User: How does a nanobody grip helices where greasy side chains lie among charged ones, which are costly to strip of water? The target is an archaeal acyl carrier protein.

Target: MTLDEEFKKQTVQLIEQTLELYKSAGVSPRIGEVWDVKNIGDFLCGFFVGEMVGSALSAFQVYHHREPTADEHMEIVNLVENYSKLIQEFFAKFN

Starting nanobody: QVQLQESGGGLVQAGGSLRLSCAASGTISDIFVMGWYRQAPGKERELVASIFLAGLTNYADSVKGRFTISRDNAKNTVYLQMNSLKPEDTAVYYCAVAEDYDDYYNGEYDYWGQGTQVTVSS

Predicted starting complex, target first:
């Protein structure tokens, strides 16, 4: 099965709008205080990707009232991964 | 499959404004990103601004606050409003579109326009 076109549109909107919020509002300084990591930029990338995939999977459950198939899950991951270089470029600025 | 037509270039005095347009025609699928590049004589081509599928924008640092990219989905057209122009903005400006993200970041856009000259005199 493939993702519904409206769901894909909403997921893309979530990803782009959330990244714009990080650009304008910044990131909590507490993240660096709580998480002792060697590369804060790489950590923030993973944090953001996890947030987007988790939010989209939760939205899928609300939208469809079922779990995604393996193919649908992979499509959700791919939607987020389409932004991978943009995400990495943005969060590299926190290194 | 997709044809890009730029317009709106020209000669303008420093401090002036120009608005570039790029209309896409032909067989168009979902376009992941549309953007403007520029190339001055003797320099490498550089990204000026890009706009993504849901409206997220990205700008070169040298143009932030002066240039604004936008798109009109009904016309399949991208615009670059260029304000407070400087002689350093003199270049040929190219419209480009990519159907996927990897092409965008590698500068290997699927389709390119012919370019439009922008000349900013002091």
């Amino acid at each position: 099965m493939t993702l519904d076109e409206e769901f894909k549109k909403q997921t893309v909107q979530l990803i782009e709008q959330t990244l714009e919020l990080y650009k304008s509002a910044g990131v909590s300084p507490r993240i660096g205080e709580v998480w002792d990591v060697k590369n804060i930029g790489d950590f923030l990338c993973g944090f953001f990707v996890g947030e987007m995939v988790g939010s989209a999977l939760s939205a899928f459950q609300v939208y469809h009232h079922r779990e995604p198939t393996a193919d649908e899950h992979m499509e959700i991951v791919n939607l987020v991964e389409n932004y991978s270089k943009l995400i990495q470029e943005f969060f590299a600025k926190f290194n | 499959q997709v044809q890009l037509q730029e317009s709106g270039g020209g000669l303008v005095q420093a401090g002036g404004s120009l608005r570039l347009s790029c209309a896409a025609s032909g067989t168009i699928s979902d376009i992941f990103v549309m953007g403007w590049y520029r190339q001055a004589p003797g320099k490498e081509r550089e990204l000026v601004a890009s706009i993504f599928l849901a409206g997220l924008t990205n700008y070169a640092d040298s143009v932030k606050g002066r240039f604004t990219i936008s798109r009109d989905n009904a016309k399949n057209t991208v615009y670059l409003q260029m304000n407070s122009l400087k002689p350093e903005d003199t270049a040929v400006y190219y419209c480009a579109v990519a159907e996927d993200y990897d092409d965008y970041y590698n500068g290997e856009y699927d389709y390119w326009g012919q370019g439009t000259q922008v000349t900013v005199s002091s």

Reply: Generally, by covering the greasy groups while giving buried charges polar partners. All structures and outcomes here are computed, not measured. Numbering runs sequentially along each chain, not by an antibody scheme, and residues are the binder's unless marked "target". Each step modifies the parent, the best design so far.

User: In CDR2, Gly55's backbone hydrogen-bonds to target Glu16. Is G55S neutral for binding?

Reply: No, it's predicted to be detrimental, with no reliable placement on the target. The loop may need a backbone shape that glycine adopts most easily.

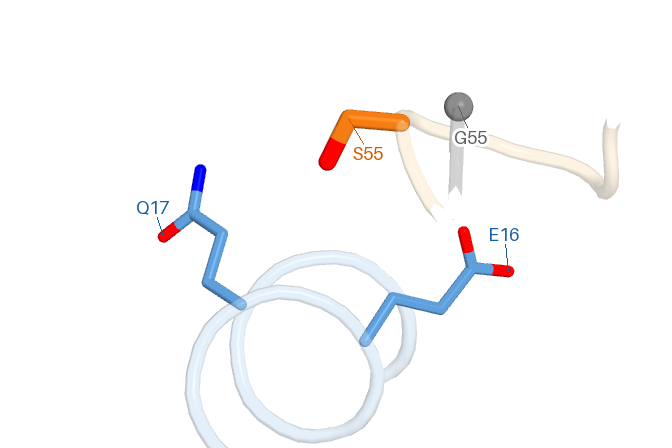
G55S near target Glu16 and Gln17, with the old side chain gray, the new orange and target residues blue. Here and below, any dashes link polar atoms that lie close in one sampled model; only those that persist from model to model count as bonds in the text.

User: Leu53 touches target Val12 and bonds to target Glu16, Asn58 grazes target Lys23 and Leu86, and CDR3's Tyr101 meets target Asn82. Does L53E+N58D+Y101W cost any binding?

Reply: No, it gains predicted binding and becomes the parent. Glu53 keeps leucine's contacts, Asp58 settles against target Leu86 despite the like charge of target Glu89, and Trp101 adds a hydrogen bond to target Asn82. Those additions may help, but no swap is isolated.

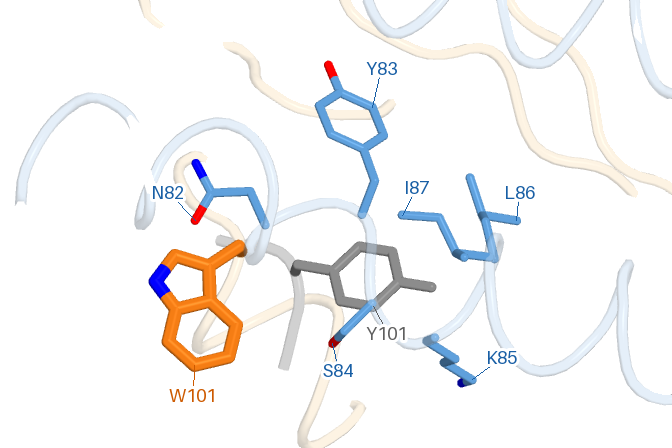
Y101W beside target Asn82 through Ile87.

User: Phe52 in CDR2 rests on target Leu86. Any penalty from F52L?

Reply: Yes, a large predicted penalty, with no dependable pose. Leucine probably cannot replace the ring's broad packing surface.

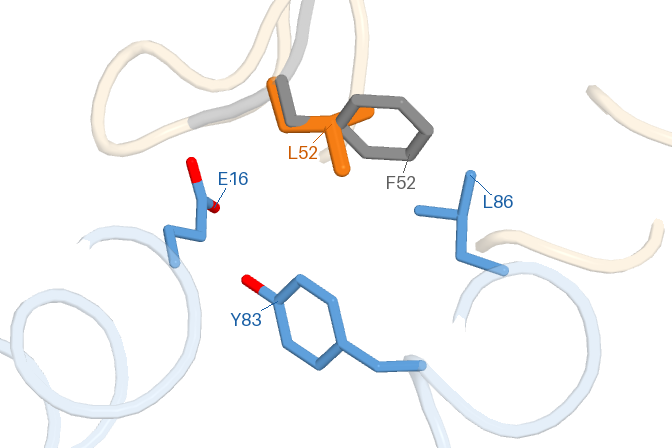
F52L near target Glu16, Tyr83 and Leu86.

User: The backbones of Glu53, Gly55 and Leu56 bond to target Glu16; Glu53 also touches target Val12, and Leu56 target Glu20. Is E53Y+G55A+L56F tighter or looser than the parent?

Reply: Far looser in the prediction, with its placement unresolved. Added bulk or the lost glycine could distort the loop.

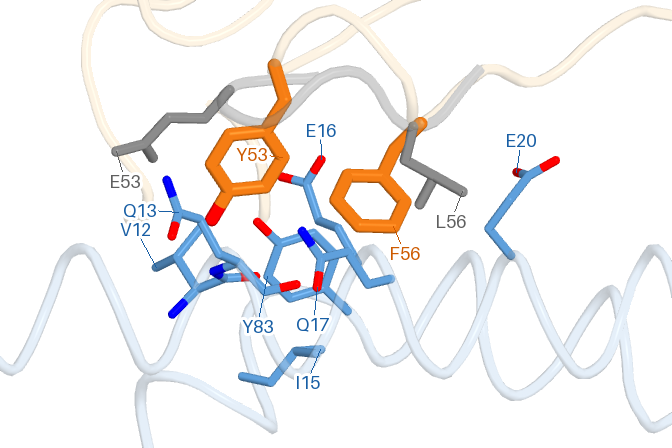
L56F and E53Y on the parent's pose, near target Val12, Glu16 and Glu20.

User: CDR1's Phe32 lies against target Asn82 and Tyr83, Gly55 bonds to target Glu16, and CDR3's Tyr104 meets target Lys85. Is F32N+G55E+Y104R neutral?

Reply: No, it's modelled as very detrimental, without a settled pose. Two rings disappear, and both new charges could face like charges.

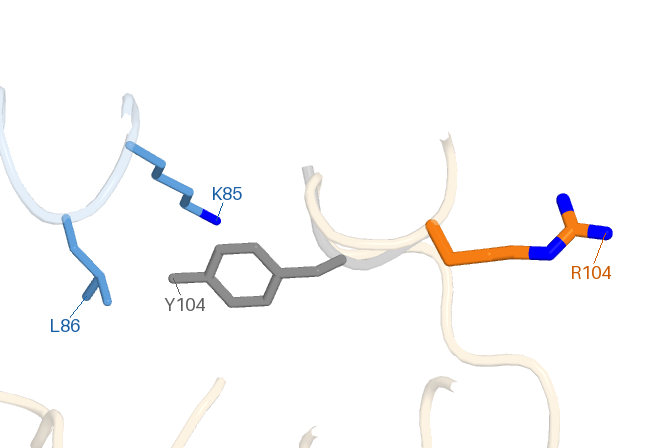
Y104R on the parent's pose, near target Lys85 and Leu86.

User: Does G55R+Y104Q, at those same contacts with target Glu16 and Lys85, cost anything?

Reply: Yes, much predicted binding is lost, along with any clear placement. Arginine's charge complements the glutamate, so losing glycine or the tyrosine ring may matter more.

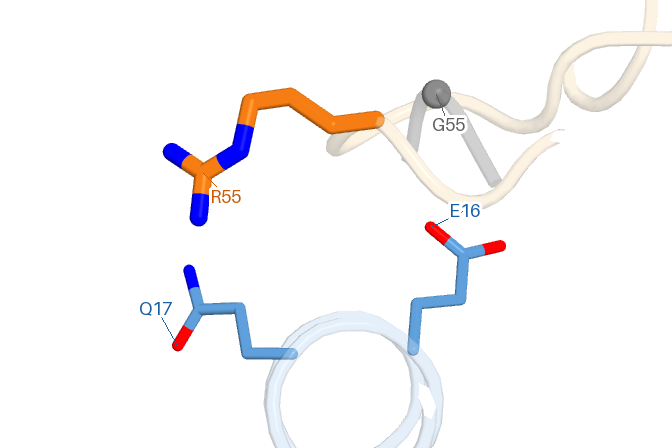
G55R beside target Glu16 and Gln17.

User: Leu56 nestles against target Glu16 and Glu20. Any penalty from L56V?

Reply: Yes, a heavy computed penalty, and the pose is uncertain. Shorter and branched nearer the backbone, valine may miss the helix or strain the loop.

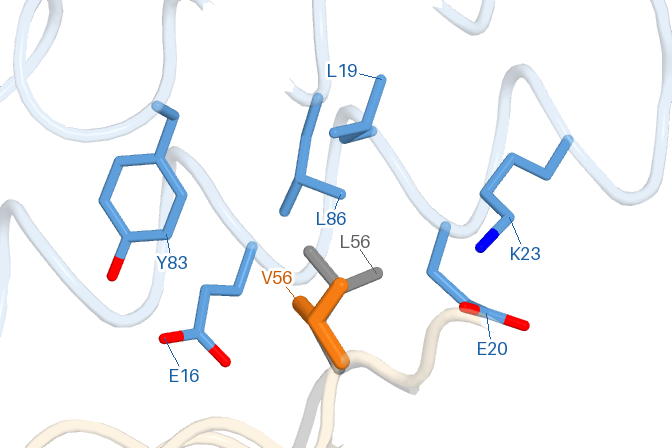
L56V on the parent's pose, near target Glu16, Leu19 and Glu20.

User: Ala54 contacts target Gln13 and Glu16, Thr57's backbone bonds to target Lys23, and Tyr104 touches target Lys85. Is A54E+T57N+Y104F tighter or looser?

Reply: Much looser, by prediction, with no trustworthy pose. Glu54 might crowd and repel target Glu16, though the other swaps could contribute.

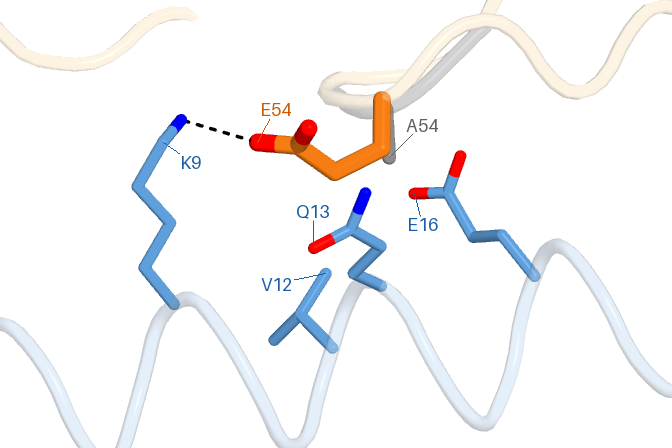
A54E near target Val12, Gln13 and Glu16.

User: Phe52, Glu53 and Tyr104 lean on target Leu86, Val12 and Lys85, respectively. Is F52I+E53D+Y104R neutral?

Reply: No, it's expected to be highly detrimental, and its placement is unclear. Losing Phe52's ring could suffice, as F52L suggests.

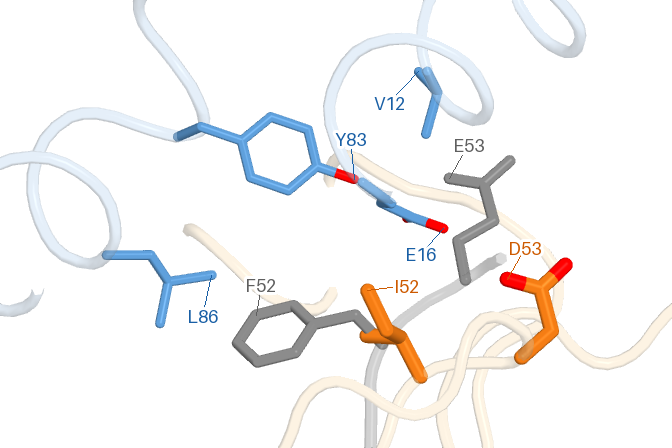
F52I and E53D near target Val12, Glu16 and Leu86.

User: Val33 in CDR1 has no lasting target contact, while Tyr105 in CDR3 touches target Lys85. Does V33A+Y105L cost anything?

Reply: No, predicted binding improves, making this the parent. Leu105 still meets target Lys85, and Ala33 stays off the interface. Elsewhere, Ala54 reaches target Val12 and Asp58 forms a salt bridge with target Lys23. Either swap might let the loops reseat.

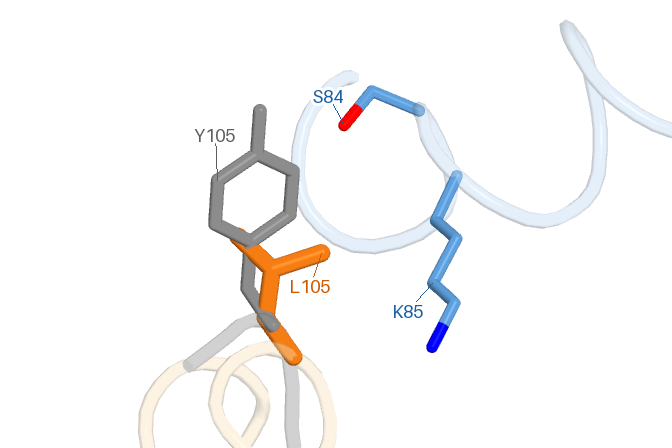
Y105L beside target Ser84 and Lys85.

User: Phe32 covers target Asn82 and Tyr83, and Gly55 bonds to target Glu16. Any penalty from F32L+G55K?

Reply: Yes, a steep predicted one, with no convincing pose. Replacing glycine is again a suspect, though F32L may share the blame.

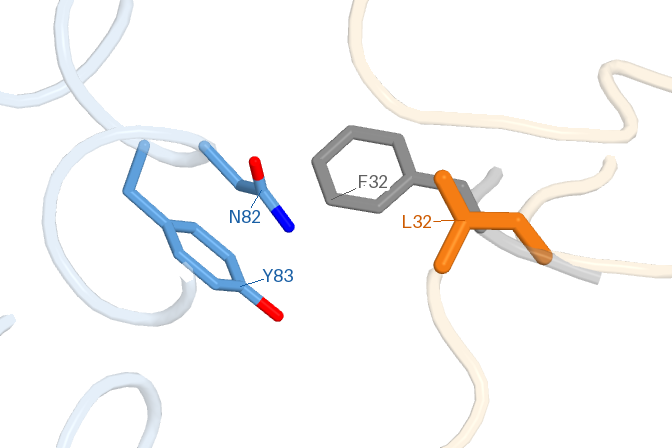
F32L on the parent's pose, near target Asn82 and Tyr83.

User: Phe52 sits on target Leu86, while Ala54 and Leu56 flank target Glu16. Is F52A+A54R+L56H tighter or looser?

Reply: Far looser as modelled, with no firm placement. It plausibly removes hydrophobic packing while forcing arginine into a small space.

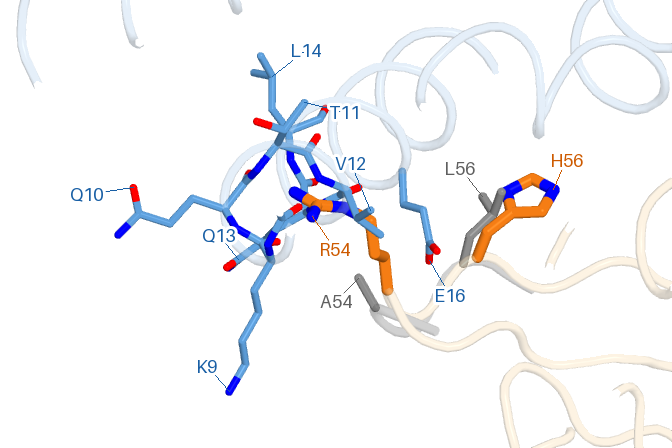
A54R and L56H on the parent's pose, near target Val12, Gln13 and Glu16.

User: Glu53 and Ala54 both contact target Val12 and Glu16, and Leu105 meets target Lys85. Is E53L+A54G+L105Y neutral?

Reply: No, it's computed to be detrimental. Leu53 only brushes target Glu16, Gly54 keeps just its backbone bond, and Tyr105 shifts to target Asn82. Trp101 reaches target Leu79 but loses its hydrogen bond, and Asp58's salt bridge breaks. A slacker CDR2 grip may explain the loss.

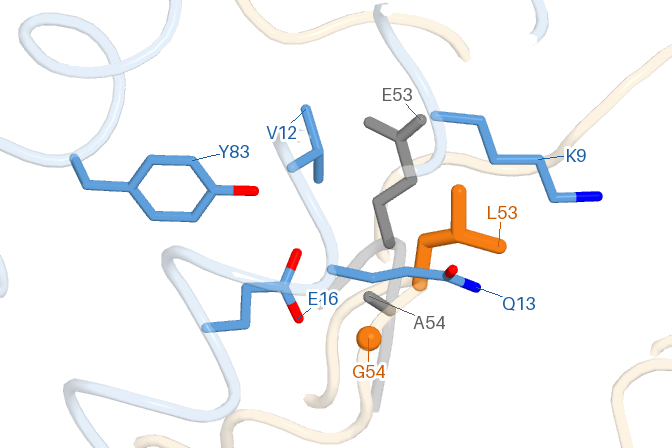
A54G and E53L near target Val12, Gln13 and Glu16.

User: Does F32N+G55R+Y104L cost anything? Phe32 touches target Asn82 and Tyr83, Gly55 target Glu16, and Tyr104 target Lys85.

Reply: Yes, predicted binding falls sharply, leaving the pose undetermined. This fits a need for Gly55, although two rings also go.

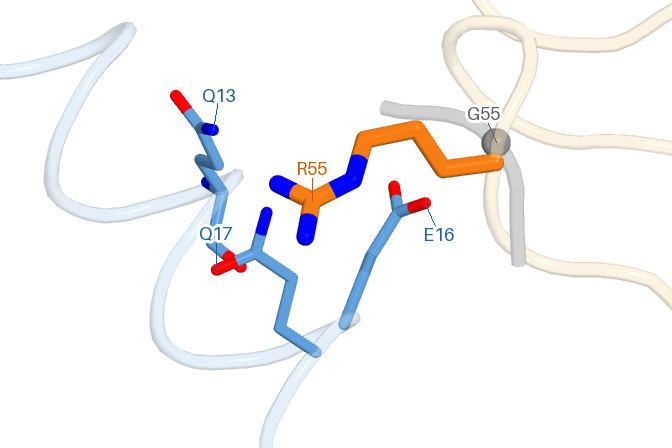
G55R on the parent's pose, near target Gln13, Glu16 and Gln17.

User: Ala54 tucks against target Val12, Gln13 and Glu16. Any penalty from A54N?

Reply: Yes, a large modelled penalty, without a reliable pose. Asparagine is probably too bulky or polar for that niche.

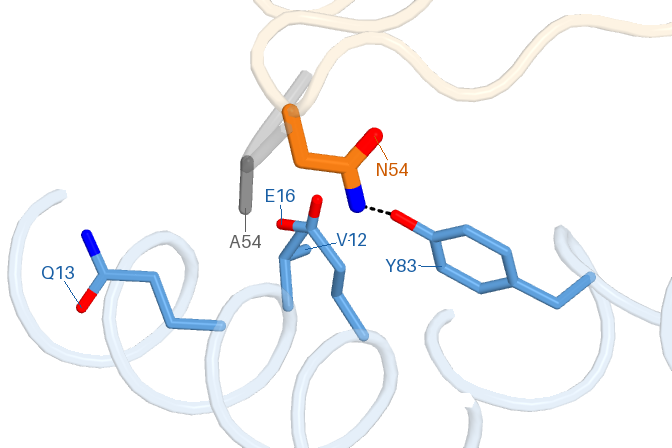
A54N near target Val12, Gln13 and Glu16.

User: In the same niche, is A54G alone tighter or looser?

Reply: Predicted to be much looser, with uncertain placement. Alanine's methyl likely fills the space and steadies the loop. The contacts don't explain why the earlier combination containing A54G suffers less.

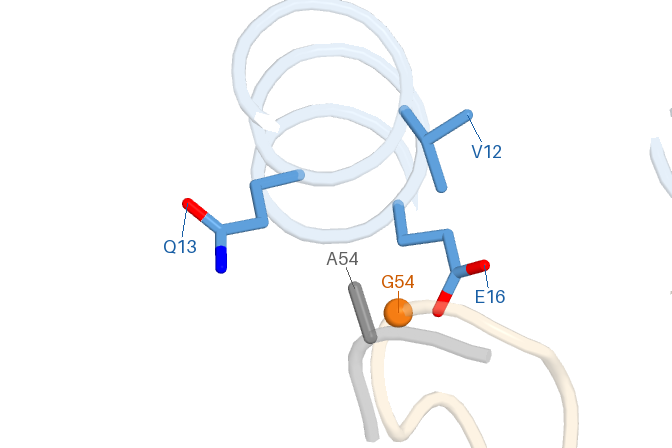
A54G near target Val12, Gln13 and Glu16.

User: Ala98 in CDR3 makes no consistent target contact. Is A98L neutral?

Reply: No, it's predicted to be strongly beneficial, and becomes the parent. Leu98 also stays off the interface, but Leu56 gains target Leu19 and Tyr83, and Trp101 gains target Tyr83. Phe32 loses its contacts, and Ala54 leaves target Val12. Leucine may repack the loops from within, an effect the contacts cannot establish.

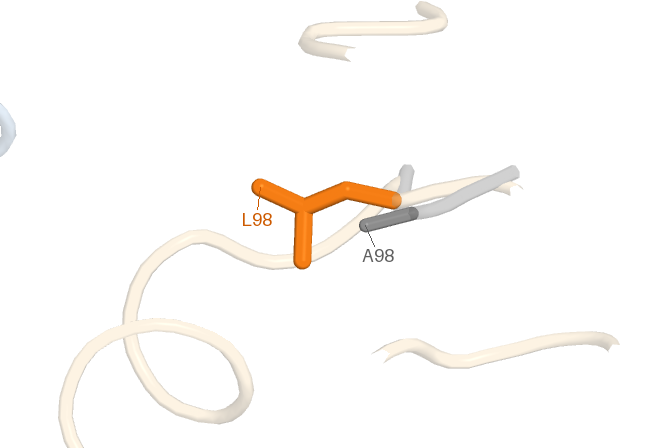
A98L, with no target residue close enough to draw.

User: Phe52 meets target Leu86, Leu56 touches target Glu16, Leu19, Glu20, Lys23 and Tyr83, and Thr57's backbone bonds to target Glu20 and Lys23. Does F52R+L56F+T57A cost anything?

Reply: Yes, a great deal of predicted binding, and no clear pose emerges. Charge against a leucine, or a ring in Leu56's snug space, could be responsible.

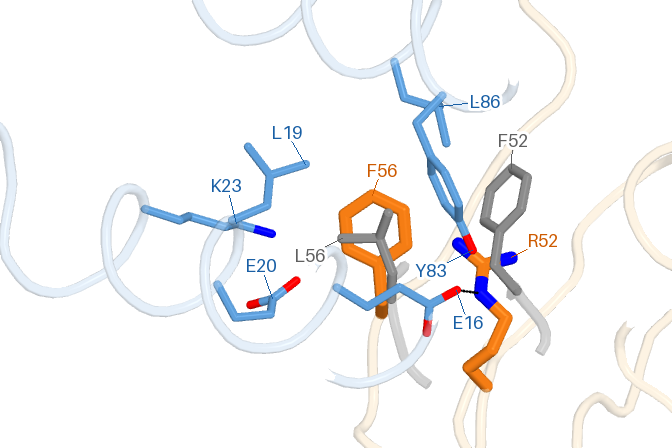
L56F and F52R near target Leu19, Tyr83 and Leu86.

User: Which design comes out best, and what does this target want?

Reply: The one carrying V33A+L53E+N58D+A98L+Y101W+Y105L, with a confidently modelled interface and far better predicted binding than the start.

Final nanobody: QVQLQESGGGLVQAGGSLRLSCAASGTISDIFAMGWYRQAPGKERELVASIFEAGLTDYADSVKGRFTISRDNAKNTVYLQMNSLKPEDTAVYYCAVLEDWDDYLNGEYDYWGQGTQVTVSS

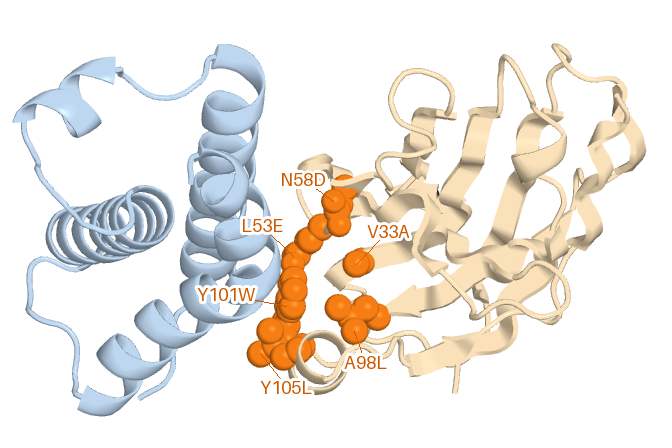
The final complex, target pale blue and binder pale orange, with changed side chains as orange spheres.

The predictions favor a CDR2 whose backbone, from Glu53 through Leu56, hydrogen-bonds to target Glu16. Single swaps support an aromatic Phe52 against target Leu86, a small Ala54, glycine at 55, and leucine's reach at 56. Glu53 and Asp58 are accommodated, though their separate value is unknown.

In CDR3, they favor Trp101 against target Asn82 and Tyr83, with Tyr104 and Leu105 along target Lys85, on evidence from combined swaps only. The larger hydrophobic Leu98 helps by itself, apparently indirectly. They argue against removing Phe52's ring, enlarging or shrinking Ala54, giving Gly55 a side chain, or shortening Leu56.